# Editing a minibinder against a DUF7668 domain

The target is a DUF7668 domain-containing protein from the unclassified Microgenomates group.

Target sequence: MLIALDQTVAEKIESAIRSIENELVNENYEKVVALTKDSRLTAKDVETALKNYSGKVTVAPGRVFDILEAIEISNFNPKAWAIDYDLWIDGKRSDLTLSLTVSFVGDETISSINNLHIL

Starting binder: NELEELLEIAEKAKKITKEELERIAELFEEEFGEEFFVDDGSPSSYYRDFIHILRAYRRRRRR

Computed backbone of the complex, before any changes:
């Protein structure tokens, strides 16, 4: 659940995740990284993680955002949230997890990929 | 264990040094086989990386 978040913050986090997910579905790994800032992974790193896992990324059902946990990163300015988003592979929720940091600078939503790994 | 203690201390303090993060990353790799690199950065970047390691630790311990 994007629990206890202002509705606008929750919507922006969901939108950021969906943008990244859609590019992963389309296998546009350069665009995935281009959507982010200061990510810990290159496009090649993202591609490798997905190819090693097998299967195809698919769009998760909307209900996943009802239970998605976003953890506020204390003492971070601008305010940021740590997110573990389990990718859906071949229509099923997987243990391949996209770990993101999402922050807001003015009107801009900033996403950073921390990892793509099995959790 | 040492990893659990360091994670708890940093979480309670709500801050972490580069040295503390490096030790945590080393211990995480020893236990789980996943390599984390700690680049030069700022205290806020170290704290962000710490939070992600903490969450990965908790997920892999499965509560």
């Amino acid at each position: 659940m994007l629990i206890a978040l202002d509705q606008t913050v929750a919507e922006k986090i969901e939108s950021a995740i969906r943008s990244i997910e859609n590019e992963l579905v389309n296998e546009n790994y350069e665009k995935v990284v281009a959507l982010t800032k200061d990510s810990r992974l290159t496009a090649k790193d993202v591609e490798t993680a997905l190819k090693n896992y097998s299967g195809k990324v698919t769009v998760a059902p909307g209900r996943v955002f009802d239970i998605l946990e976003a953890i506020e990163i204390s003492n971070f300015n601008p305010k940021a949230w740590a997110i573990d988003y389990d990718l859906w592979i071949d229509g099923k929720r997987s243990d391949l997890t996209l770990s993101l940091t999402v922050s807001f600078v003015g009107d801009e939503t900033i996403s950073s990929i921390n990892n793509l790994h099995i959790l | 264990n040492e990893l659990e203690e360091l994670l708890e201390i940093a979480e309670k303090a709500k801050k972490i040094t580069k040295e503390e993060l490096e030790r945590i990353a080393e211990l995480f790799e020893e236990e789980f086989g996943e390599e984390f690199f700690v680049d030069d950065g700022s205290p806020s970047s170290y704290y962000r990386d710490f939070i992600h390691i903490l969450r990965a630790y908790r997920r892999r311990r499965r509560r």

Every structure and binding effect described here is a computational prediction, not a measurement.

## 1. D49->E + A56->D

In binder helix 3, D49 forms a salt bridge with target R40, and A56 rests against target L119. Predicted affinity falls sharply, so the starting design remains the parent. No reliable pose emerges, though a carboxylate beside leucine is a plausible cause.

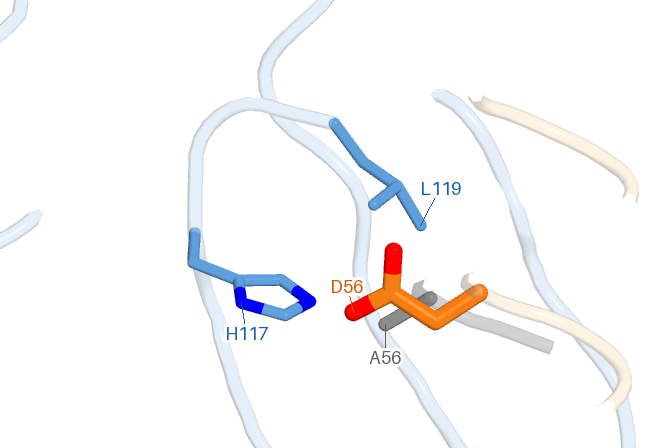
A56->D beside target H117 and L119, with the old side chain gray, the new one orange and target residues blue. Dashes in these pictures mark polar contacts in a single prediction; the description keeps to bonds found in a majority of the models.

## 2. F37->L + P43->E + R55->M

Loop residue F37 and helix 3 residue P43 have no stable target contacts; R55 pairs with target D84, hydrogen-bonds to backbone and lies over I71 and A82. Predicted affinity increases, and this becomes the parent. M55 spreads across target E69, I71, A82, I83 and D84, while L37 only grazes R40 and E43 stays free. Methionine probably suits this partly nonpolar strand surface, but its contribution is not isolated.

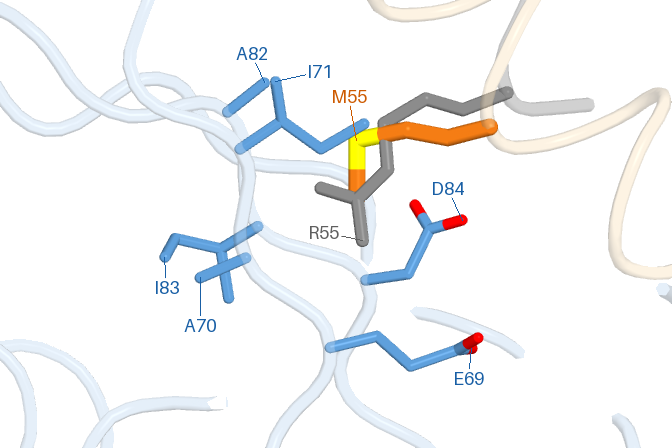
R55->M with target E69, I71, A82, I83 and D84.

## 3. F36->N + H52->L

Loop residue F36 brushes target H117, while H52 sits against the target's strands, hydrogen-bonding to S99 and T101. The calculation strongly disfavors the pair, and the parent stays. There is no dependable pose to inspect; I suspect leucine's inability to supply histidine's hydrogen bonds.

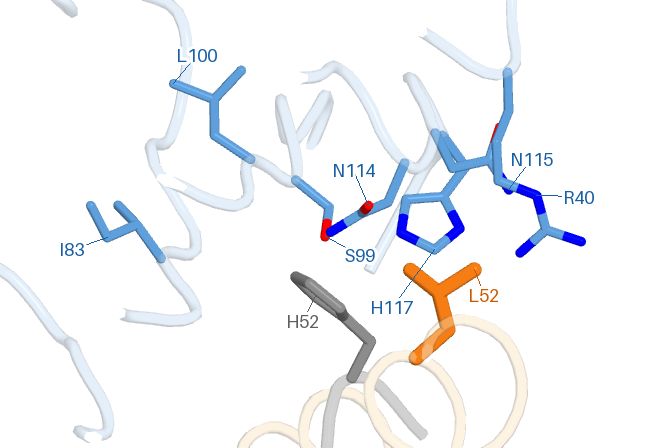
H52->L with target S99, L100, N114 and neighbors.

## 4. A25->T

A25, in binder helix 2, has no lasting contact with the target. Predicted affinity is essentially unchanged, and the edit is not kept. Threonine also stays clear of the target, which probably explains the indifference.

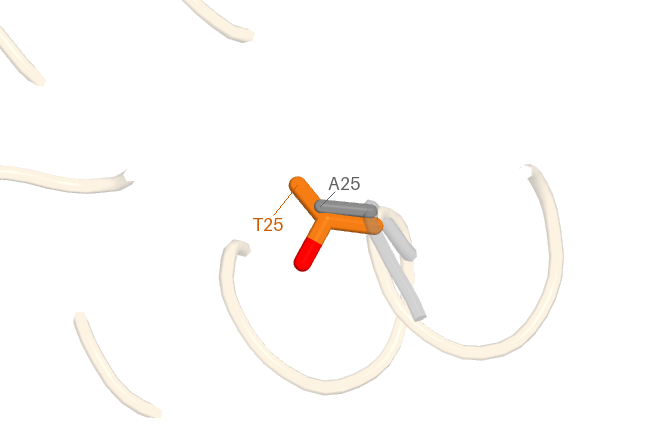
A25->T, with no target residue close enough to draw.

## 5. S44->R

S44, early in helix 3, touches target F76. Predicted affinity rises, making this the parent. Arginine runs along the target loop at F76, N77 and P78 and hydrogen-bonds to the P78 backbone and S103. The likely advantage is reach: a long chain to pack with and a polar tip to anchor it.

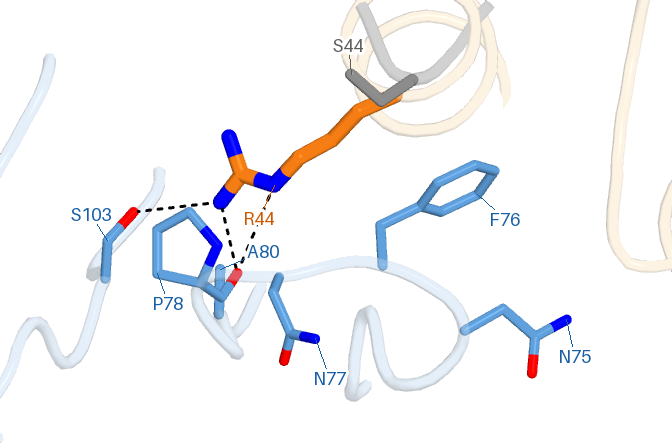
S44->R with target F76, N77, P78 and S103.

## 6. E34->D + E43->A

Loop residue E34 hydrogen-bonds to and lies against target H117; in this parent, E43 touches target F76. Predicted affinity decreases steeply, and both edits are dropped. Neither shorter side chain holds a contact, the pose shifts, and binder D39 loses its salt bridge to target R40. Both positions may need their length.

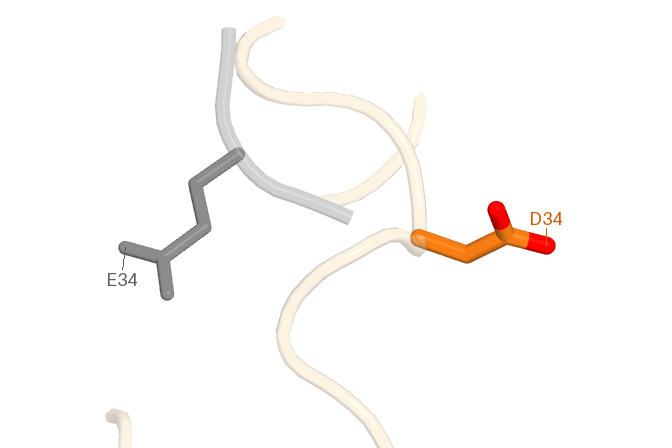
E34->D, with the old binder laid onto the new pose and no target residue close enough to draw.

## 7. E34->S + D49->Q

These edits neutralize E34, the partner of target H117, and D49, the partner of target R40. The design is heavily disfavored by the calculation and set aside. S34 bonds to the backbone of target I118 instead, and Q49 finds no steady partner. Either lost carboxylate could be responsible.

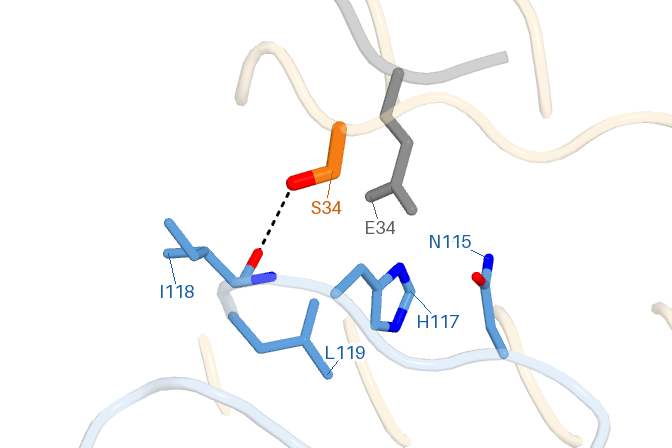
E34->S with target N115, H117, I118 and L119.

## 8. K14->R + E43->M + R44->H

Loop residue K14 contacts target N75, E43 touches target F76, and R44 spans that loop to S103. Predicted affinity falls, so the parent stands. R14 makes only glancing contact, M43 none, and H44 reaches just target N75. Losing arginine's hydrogen bonds seems likely to contribute, given design 5.

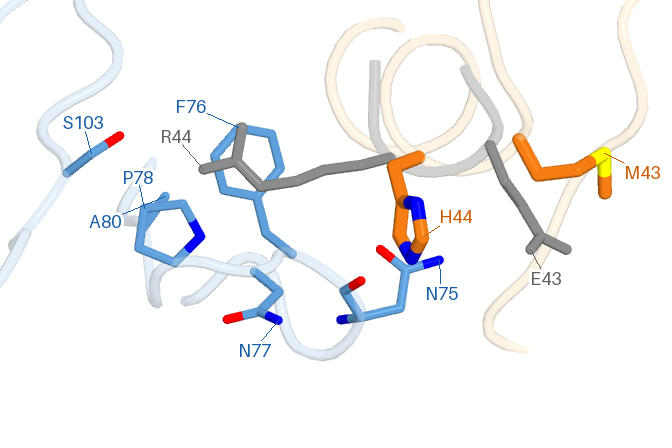
R44->H and E43->M with target N75, F76, P78 and S103.

## 9. S45->Q

S45, in helix 3, makes no persistent target contact. The calculation disfavors the edit, and serine stays. Glutamine makes no contact either, and the small rearrangements around binder R44 do not explain the result.

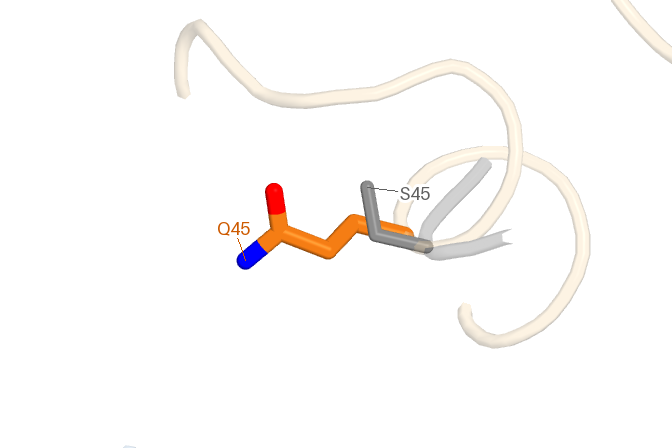
S45->Q, with no target residue close enough to draw.

## 10. E34->L + M55->Y + R59->Q

E34 bonds to target H117, M55 covers the patch around target I71 and A82, and R59 pairs with target E69 and D86. Predicted affinity drops a long way; nothing is carried forward. Y55 retains most of the packing, but L34 touches H117 without a hydrogen bond, and Q59 keeps only target L119. The lost polar interactions are plausible culprits.

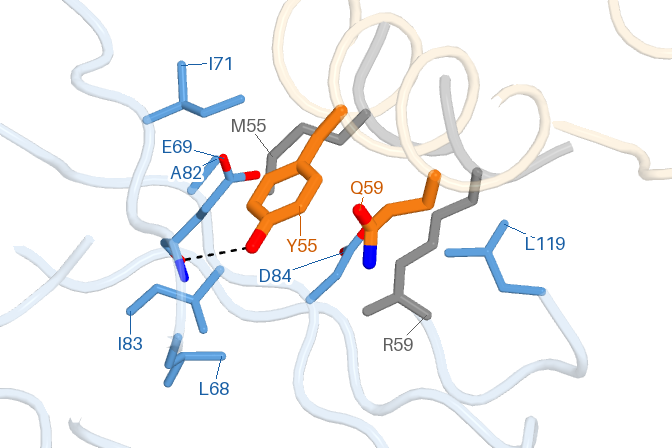
M55->Y and R59->Q with target E69, I71, A82, D84 and L119.

## 11. E34->R + L37->M

In the binder loop, E34 engages target H117 and the L37 backbone bonds to target R40. The calculation again strongly prefers the parent. R34 turns to target D95, I118 and L119, and M37 merely skims R40. The new salt bridge to D95 apparently cannot make up for the contacts surrendered.

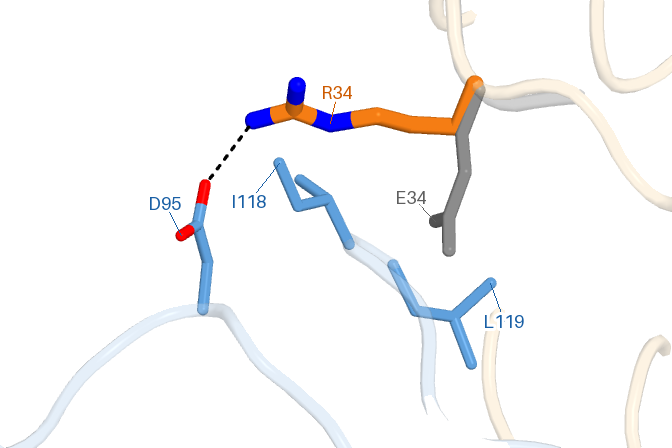
E34->R with target D95, I118 and L119, the old binder laid onto the new pose.

## 12. R48->A + M55->Y + R63->K

R48 lies on target I73 and T101, close to the like charge of R40; M55 covers the I71 patch, and terminal R63 holds target L119. A large fall in predicted affinity leaves the parent in place. A48 hardly reaches the target, Y55 touches only I71, and K63 keeps just the backbone hydrogen bond. Thinner packing probably outweighs any relief of repulsion.

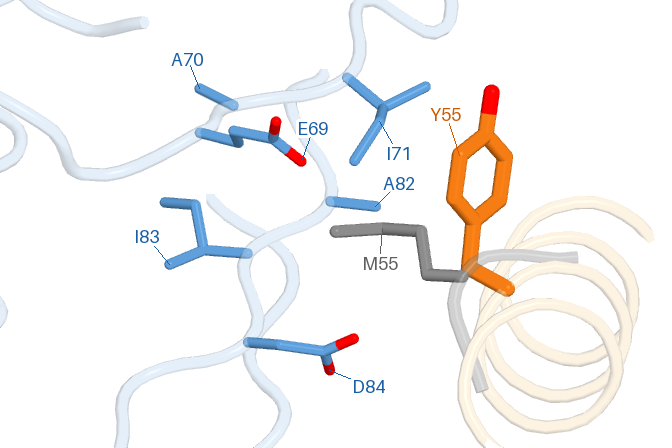
M55->Y with target E69, I71, A82 and D84.

## 13. R48->I + R59->K

R48 packs against target I73 and T101 near positive R40, while R59 bridges target E69 and D86. This pair is favored by the calculation and becomes the parent. I48 keeps the packing and adds target A80. K59 retains D86 and L119 but gives up E69 and approaches target R93. Removing repulsion while preserving bulk at 48 is the likelier benefit, though the edits are not separated.

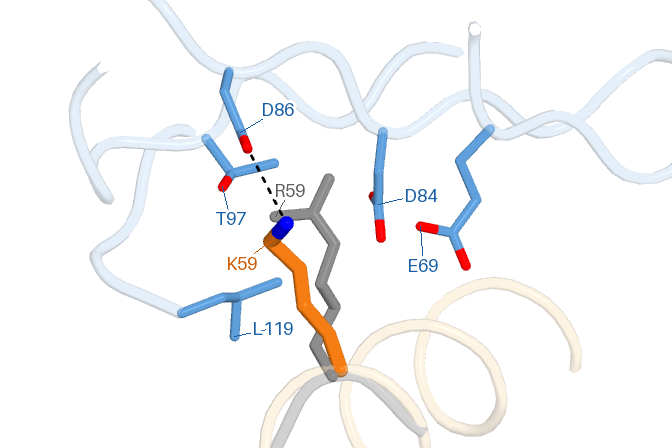
R59->K with target E69, D86, T97 and L119.

## 14. Y47->I + R62->Q + R63->I

Y47 lies across target I73, N75 and F76; R62 now pairs with target E69, and R63 holds target L119. Predicted affinity decreases, and the parent is retained. I47 keeps only F76, the other two disengage, and binder E34 loses target H117. The cost may be spread along the interface.

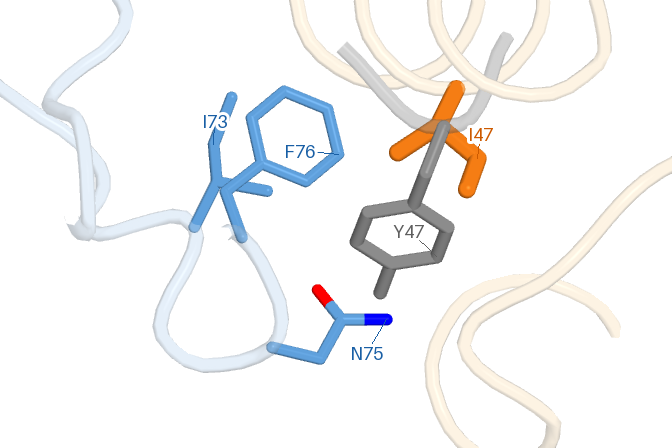
Y47->I with target I73, N75 and F76.

## 15. A56->L

A56 presents its methyl group to target L119. Predicted affinity falls steeply, so alanine stays. Leucine touches both target H117 and L119, but binder E34 loses its hydrogen bond to target N115. Together with design 1, this suggests little room for a larger side chain, even a nonpolar one.

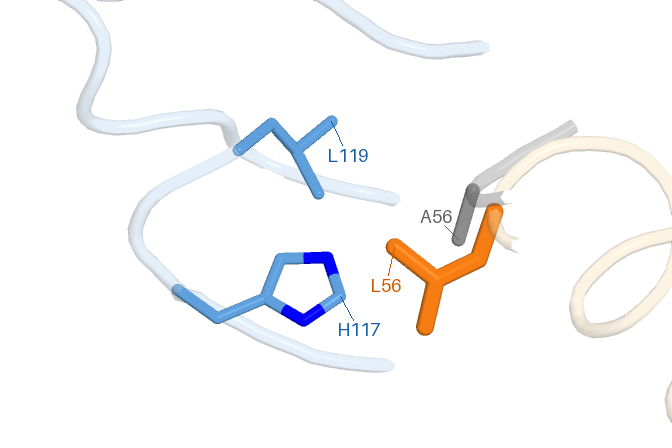
A56->L with target H117 and L119.

## 16. D49->I + R58->G

D49 pairs with target R40, and R58 just brushes target I71. The calculation strongly disfavors this design, which is discarded. I49 leans on R40 without compensating its charge, although binder D39 regains that pairing. G58 contacts nothing and may also destabilize helix 3.

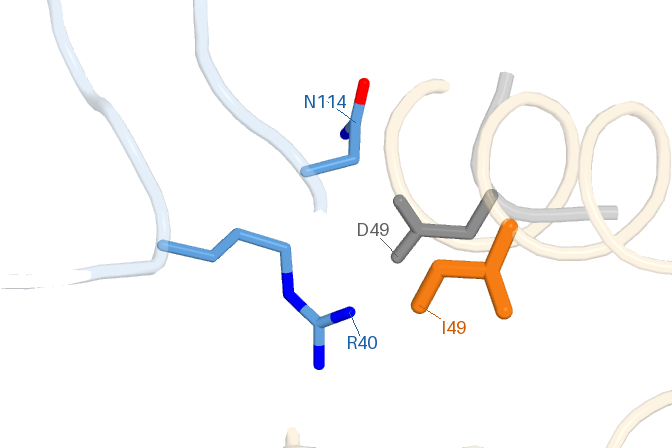
D49->I with target R40 and N114.

## 17. D49->E + I51->E + R62->E

D49 pairs with target R40, I51 rests on target I71 and I73, and R62 pairs with target E69. Predicted affinity goes down, leaving the parent unchanged. E49 preserves the salt bridge, but E51 loses I71 and E62 loses E69. Acids facing a hydrophobic patch and another acid seem the likelier problems.

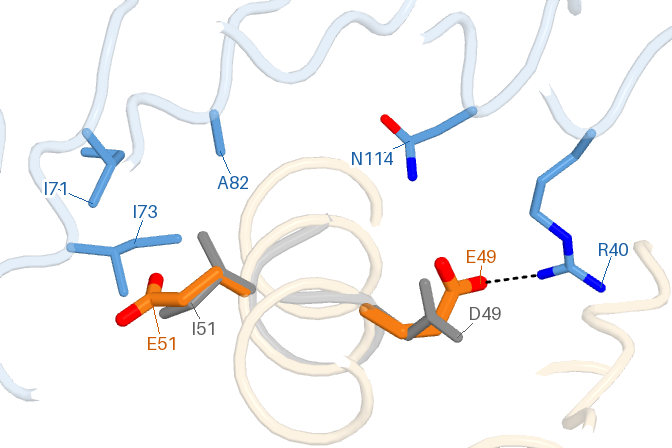
I51->E and D49->E with target R40, I71 and I73.

## 18. H52->W

H52 nests against the target's strands, hydrogen-bonding to T101, N114 and the L100 backbone. Predicted affinity decreases sharply, and histidine stays. Tryptophan packs more widely, reaching target I83, but keeps only the T101 hydrogen bond. As with leucine, hydrophobic surface appears a poor substitute for a compact polar fit.

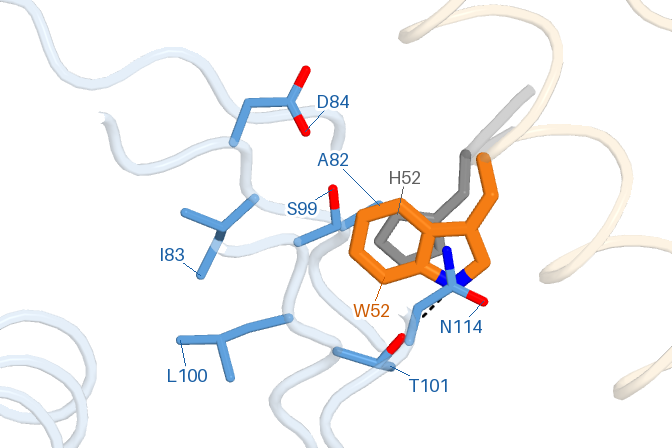
H52->W with target A82, I83, L100, T101 and N114.

## The resulting binder

The best is design 13, carrying F37->L + P43->E + S44->R + R48->I + R55->M + R59->K. Its predicted affinity is far above the starting design's, and its interface is modelled confidently.

Final binder: NELEELLEIAEKAKKITKEELERIAELFEEEFGEEFLVDDGSERSYYIDFIHILMAYRKRRRR

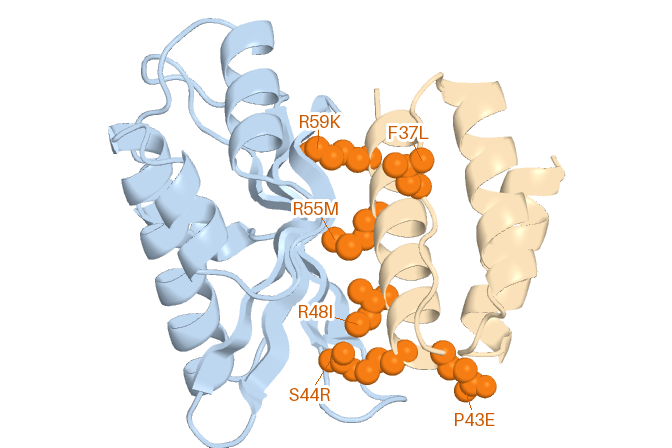
The final complex, target pale blue and binder pale orange, with side chains that differ from the start as orange spheres.

## What this target wants

The predictions favor binder helix 3 laid across the target's strands, with Y47, I48, I51 and M55 covering the surface around target I71, I73, A80 and A82. At the center they prefer histidine at 52 for its hydrogen bonds and a small alanine at 56 against target L119. Single edits support both choices, as they do a long arginine at 44 reaching target P78 and S103.

Around the edge, the favored design matches polar partners: binder E34 with target N115 and H117, D49 with R40, K59 with D86, and R62 with E69. These preferences, like those on the nonpolar face, rest on combined edits and are less certain.

The calculations argue against extra bulk at 52 or 56, tyrosine at 55, an acid at 51, neutralizing 49, and shortening or otherwise replacing E34. Near target R40, they appear to prefer a binder residue 48 that packs without bringing positive charge.